# Reading a nanobody interface with a DUF739 protein

A glutamate projects from a helix of the target, a DUF739 family protein from Bacillota, with lysines and a leucine close by. The binder is a nanobody that meets this patch with its CDR2 and CDR3 loops.

Target sequence: MNYVYDYSRFRGDIKAKFKTECNFSRAMGFTSQNSLSDRFNGKVAWRQDEMKKACELLEQPLEMVKTYFFTYVVRK

Starting nanobody: QVQLVESGGGLVRPGGSLRLSCAASGSTFSDLSMGWYRQAPGKQRELVARILTIGSTLYADSVKGRFTISRDNAKNAVYLQMNSLKPEDTAVYYCNAKDIYDPSKGYWGQGTQVTVSS

All structures and binding outcomes here are predictions drawn from modelled interfaces, not measurements. Numbering runs sequentially along each chain rather than following an antibody scheme. Target residues are labelled as such, and all others belong to the nanobody.

The glutamate is target E56. Initially, CDR2 lies against it and target K52, K53 and L57, while CDR3 reaches target E59 through L62. Each mutant is made from, and compared with, the reference: the best design so far.

## Mutant 1

What does Y to R at position 101, in CDR3, do?

Result: The mutant is predicted to bind more weakly. Y101 rests against target L62, and arginine's charged tip may suit that hydrophobic neighbour less. No reliable pose emerges to check this.

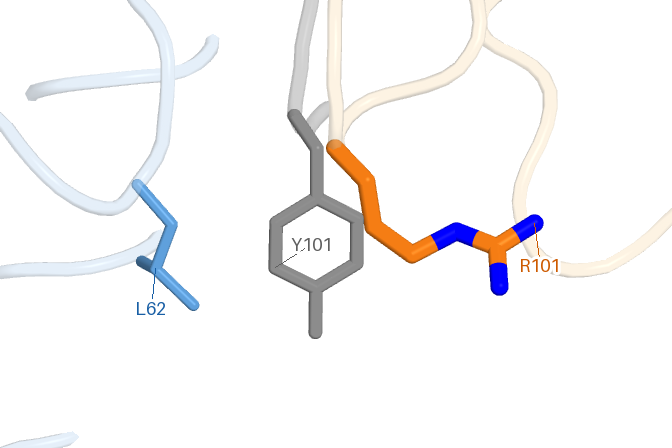
Y to R at position 101 beside target L62, with the old side chain gray, the new orange and target residues blue. Here and below, any dashes link polar atoms that lie close in one sampled model; only those that persist from model to model count as bonds in the text.

## Mutant 2

How do K to I at position 98 and I to F at position 100 fare together in CDR3?

Result: The modelled interaction gets far weaker. K98 forms a salt bridge with target E59, which isoleucine cannot make. I100 packs against target E56 and shares a backbone hydrogen bond with target L62. The mutant's placement is uncertain, and either mutation could be responsible.

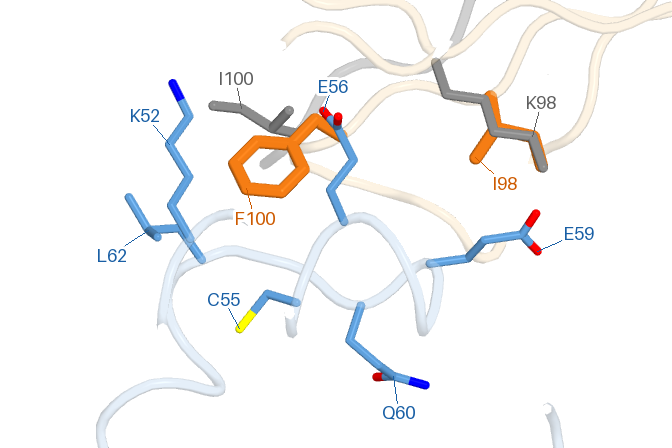
K to I at position 98 and I to F at position 100, with target E56, E59 and L62.

## Mutant 3

What follows from S to E at position 56, in CDR2?

Result: This mutation is expected to reduce affinity. S56 hydrogen-bonds to target K53. Glutamate offers a complementary charge but may be too long here, though there is no dependable pose to inspect.

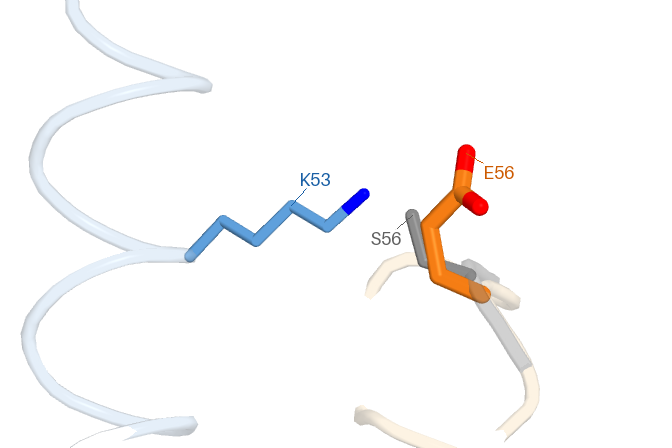
S to E at position 56, near target K53.

## Mutant 4

What if I to F at position 100 accompanies Y to E at position 101?

Result: The pair is predicted to bind much worse. Phenylalanine adds bulk beside target E56, while glutamate puts a charge where tyrosine covers target L62. Either could disturb CDR3, but the model settles on no convincing arrangement.

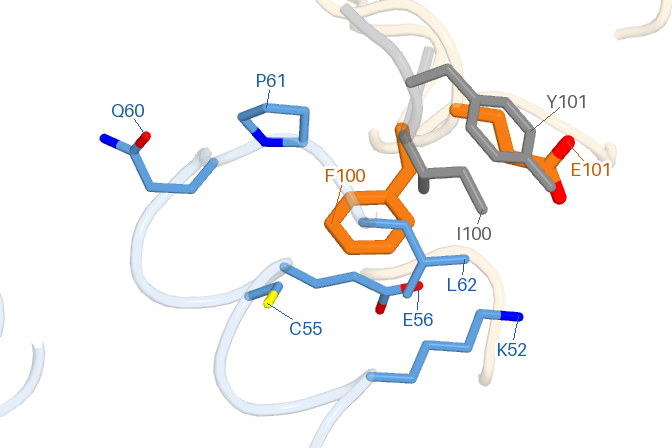
I to F at position 100 and Y to E at position 101, with target E56, P61 and L62.

## Mutant 5

How does S to G at position 33, in CDR1, affect binding?

Result: The mutant is predicted to bind more tightly and becomes the reference. Both serine and glycine only graze target E56. The gain appears at R50 in CDR2, which now hydrogen-bonds to the backbone of target E56 and L57 and lies against target E59. Removing the side chain may give this arginine room to settle.

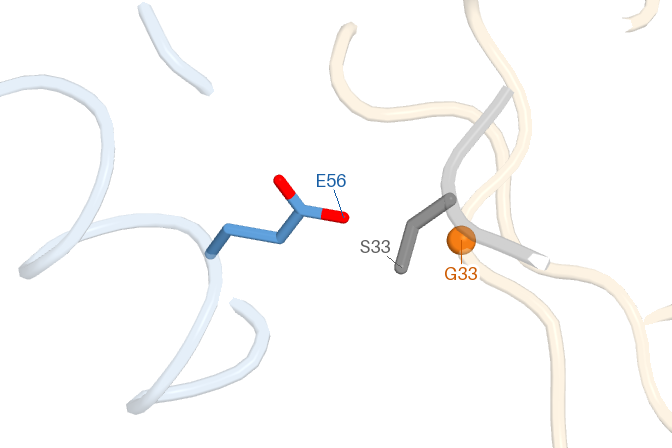
S to G at position 33, near target E56.

## Mutant 6

What happens with I to D at position 54, in CDR2?

Result: The modelled interaction gets stronger, and D54 is carried forward. Isoleucine only packs against target K53. Aspartate keeps that contact and adds a salt bridge, so charge pairing is the likely benefit.

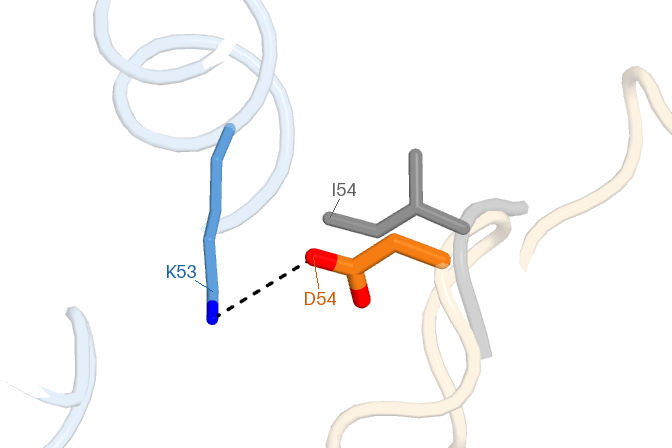
I to D at position 54, beside target K53.

## Mutant 7

What comes of D to S at position 54 with L to Y at position 58, both in CDR2?

Result: A large reduction in affinity is expected. Serine cannot keep the salt bridge to target K53, and tyrosine is larger and more polar than the leucine nestled against target A27 and L57. Both explanations remain tentative without a trustworthy pose.

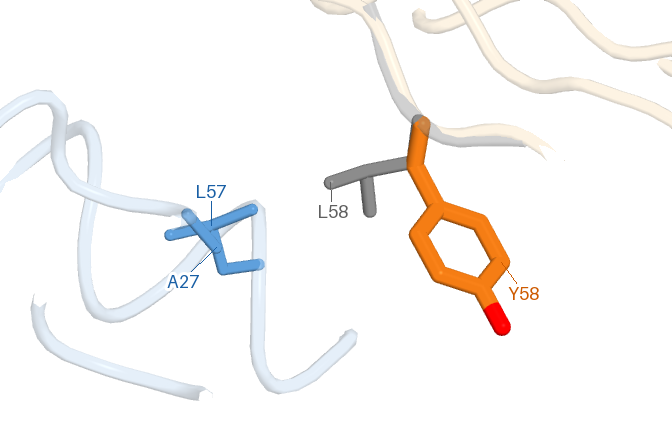
L to Y at position 58 near target A27 and L57, with the mutant overlaid on the reference pose.

## Mutant 8

How do T to S at position 53, in CDR2, and G to Q at position 106, in CDR3, perform?

Result: The mutant is predicted to bind better, and both mutations enter the reference. Serine keeps threonine's backbone and side-chain hydrogen bonds to target E56 but gives up its packing. Position 106 makes no lasting target contact before or after. Elsewhere, L58 reaches target F18, and Y101 gains a backbone hydrogen bond with target L62. This suggests a small resettling that cannot be credited to either mutation alone.

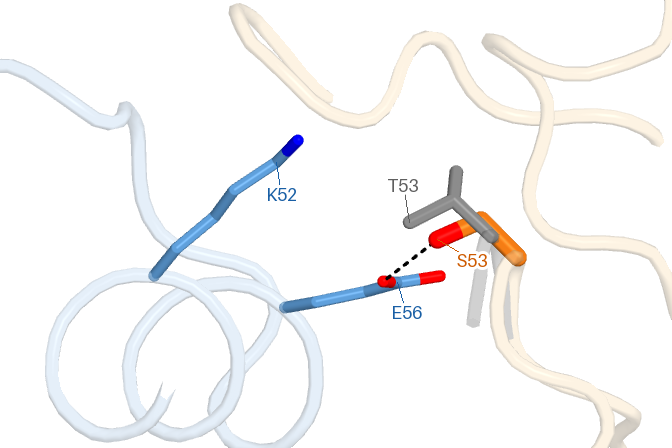
T to S at position 53, with target K52 and E56.

## Mutant 9

What is the effect of S to R at position 53?

Result: The mutant is predicted to bind far more weakly. The backbone hydrogen bond to target E56 survives, but the side-chain one disappears. Despite its opposite charge, arginine forms no salt bridge with the glutamate. A short hydroxyl-bearing side chain appears to fit better.

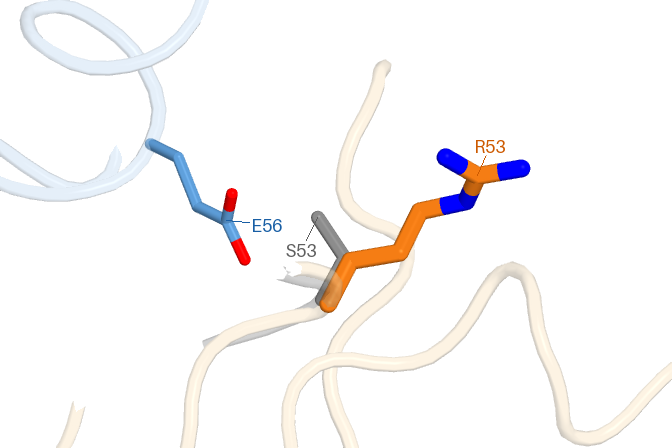
S to R at position 53, beside target E56.

## Mutant 10

What does G to S at position 33 do in the current reference?

Result: Restoring serine is expected to reduce affinity. It packs against target E56, which glycine only brushes, and R50 no longer sits near the like charge of target K17. Both changes sound helpful, so the contacts do not explain the outcome, but it agrees with mutant 5.

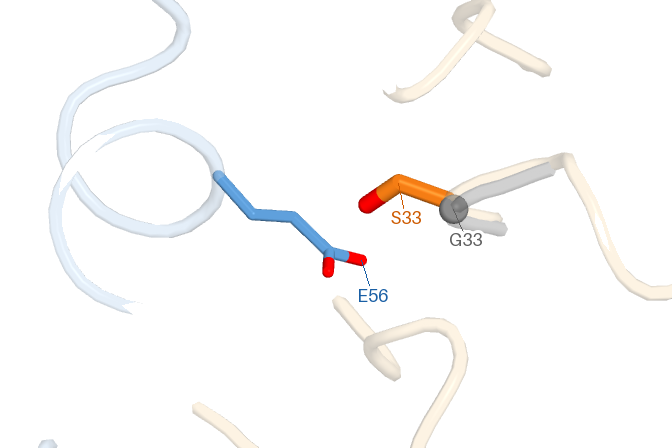
G to S at position 33, next to target E56.

## Mutant 11

How does S to N at position 56 compare?

Result: The modelled interaction gets weaker. Asparagine hydrogen-bonds to the backbone of target A27 and merely packs against target K53, giving up serine's hydrogen bond to that lysine. The exchange seems unfavourable, even though R50 is again clear of target K17.

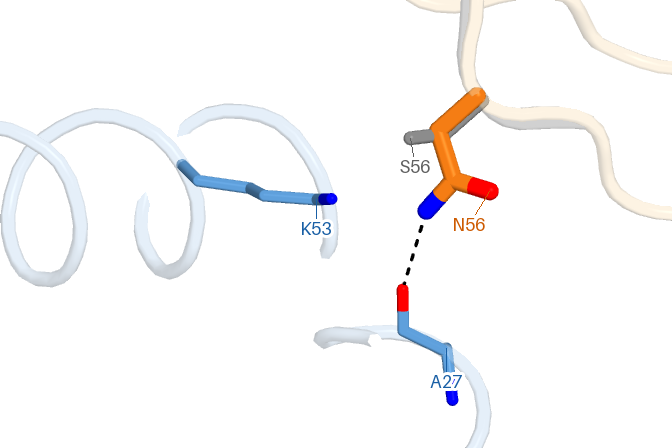
S to N at position 56, with target A27 and K53.

## Mutant 12

What happens with S to Y at position 56 and L to F at position 58?

Result: The mutant is predicted to bind much worse. Y56 leans on target A27, and the hydrogen bond to target K53 is gone. F58 keeps leucine's contacts with target F18 and L57. R50 loses its hydrogen bonds to the target backbone, and L52 loses touch with target K53, suggesting that the combined bulk displaces CDR2.

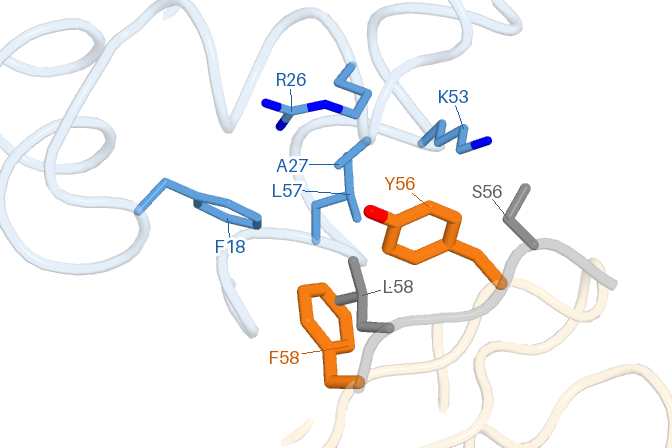
S to Y at position 56 and L to F at position 58, with target F18, A27, K53 and L57.

## Mutant 13

What does G to Y at position 33 yield alongside Y to R at position 101?

Result: The modelled interaction gets far weaker. Unlike glycine, Y33 packs against target E56 and E59 and hydrogen-bonds to the backbone of target Q60. R101, however, only skims target P61, losing tyrosine's packing on target K52 and L62 and its backbone bond to the latter. That loss may outweigh the gains, although Y33 could also do harm.

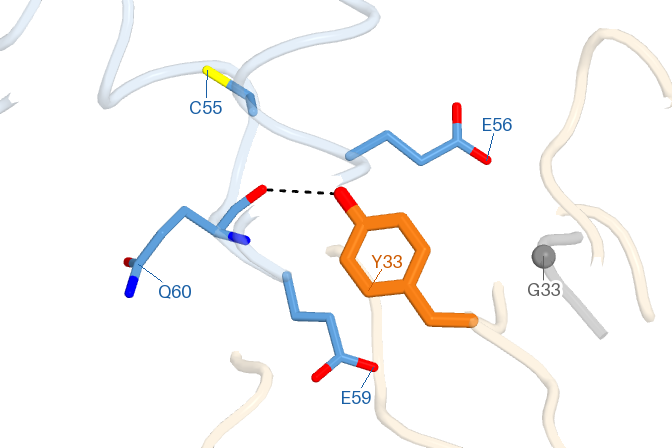
G to Y at position 33, with target E56, E59 and Q60.

## Mutant 14

How does S to D at position 56 fare with L to I at position 58?

Result: The pair is expected to reduce affinity. Aspartate replaces the hydrogen bond to target K53 with a salt bridge, while isoleucine keeps target F18 but loses target L57. The lost packing may matter, or D56 may add little because D54 already pairs with that lysine.

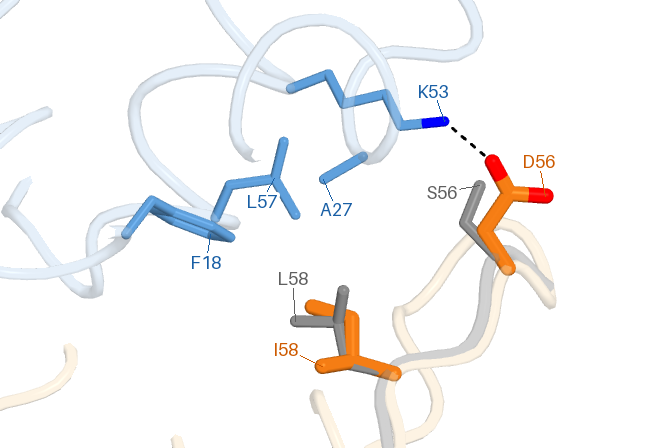
S to D at position 56 and L to I at position 58, with target F18, K53 and L57.

## Mutant 15

What follows from Y to K at position 101?

Result: The mutant is predicted to bind more weakly. Lysine retains the backbone hydrogen bond with target L62 but loses the packing against target K52 and L62. The backbone bond alone seems insufficient.

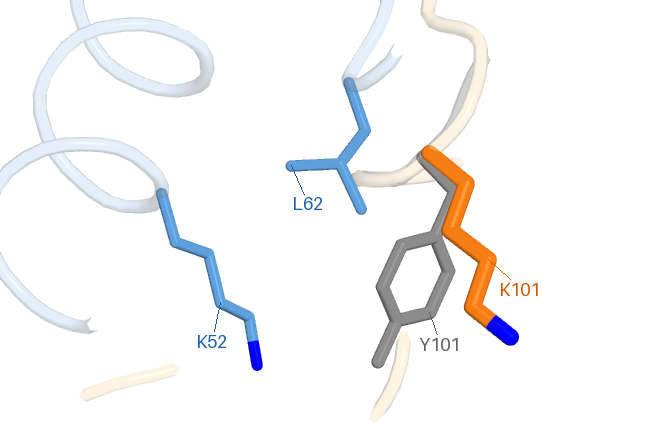
Y to K at position 101, with target K52 and L62.

## Mutant 16

What about Y to L at position 101?

Result: Leucine is predicted to bind worse than tyrosine. It preserves both the backbone bond and the packing with target L62, but misses target K52. Tyrosine's broad ring probably matters because it spans both residues.

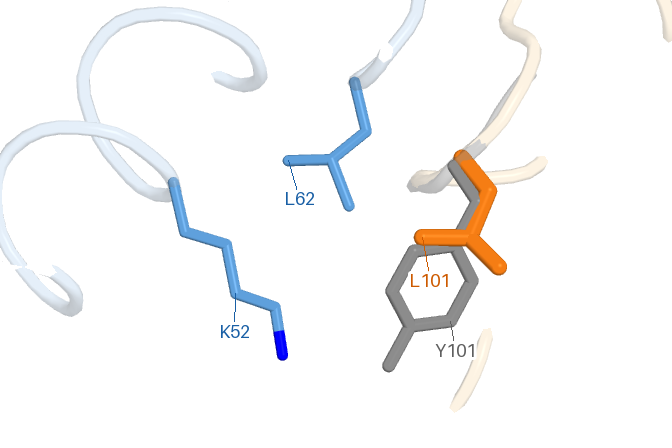
Y to L at position 101, with target K52 and L62.

## Mutant 17

What is the effect of L to F at position 52, in CDR2?

Result: Affinity is expected to fall sharply. L52 sits against target K53, E56 and L57. A rigid ring may be too bulky for that space, though no reliable pose confirms it.

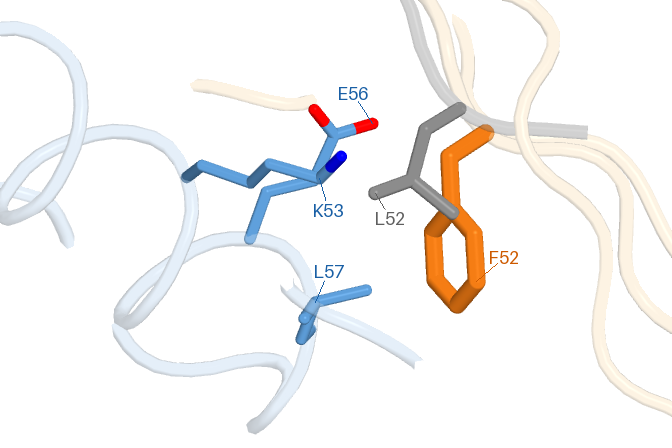
L to F at position 52, with target K53, E56 and L57.

## What this target wants

The best design is mutant 8, carrying G33, S53, D54 and Q106. It has a confidently modelled interface and is predicted to bind far more tightly than the starting nanobody.

Final nanobody: QVQLVESGGGLVRPGGSLRLSCAASGSTFSDLGMGWYRQAPGKQRELVARILSDGSTLYADSVKGRFTISRDNAKNAVYLQMNSLKPEDTAVYYCNAKDIYDPSKQYWGQGTQVTVSS

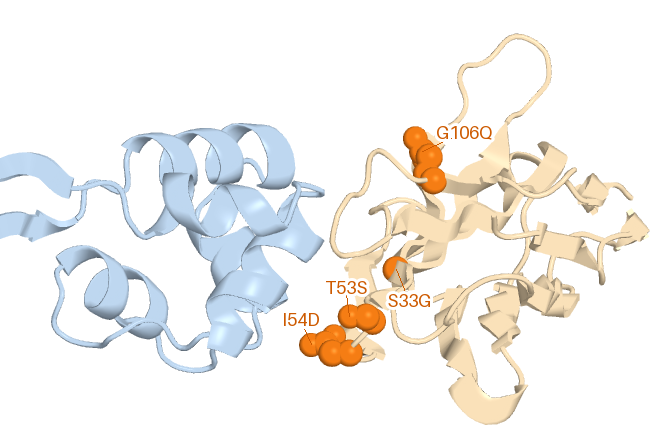
The final complex, with the target pale blue, the nanobody pale orange and side chains that differ from the start as orange spheres.

The predictions favor compact polar side chains along the target helix: a small hydroxyl at position 53 for target E56, and aspartate at 54 with serine at 56 for target K53. Leucines at 52 and 58 cover target L57, with L58 also reaching target F18. Glycine is favored at 33, probably to accommodate R50, which bonds to the target backbone and joins K98 in salt-bridging target E59.

In CDR3, I100 rests on target E56 and P103 on target E59 through P61. Position 101 favors tyrosine, spanning target K52 and L62.

The predictions argue against an aromatic ring at 52, arginine at 53, longer side chains at 56, and charged residues or leucine at 101. Replacements at 58, 98 and 100 appear only in pairs predicted to bind worse, so the case against each is less certain.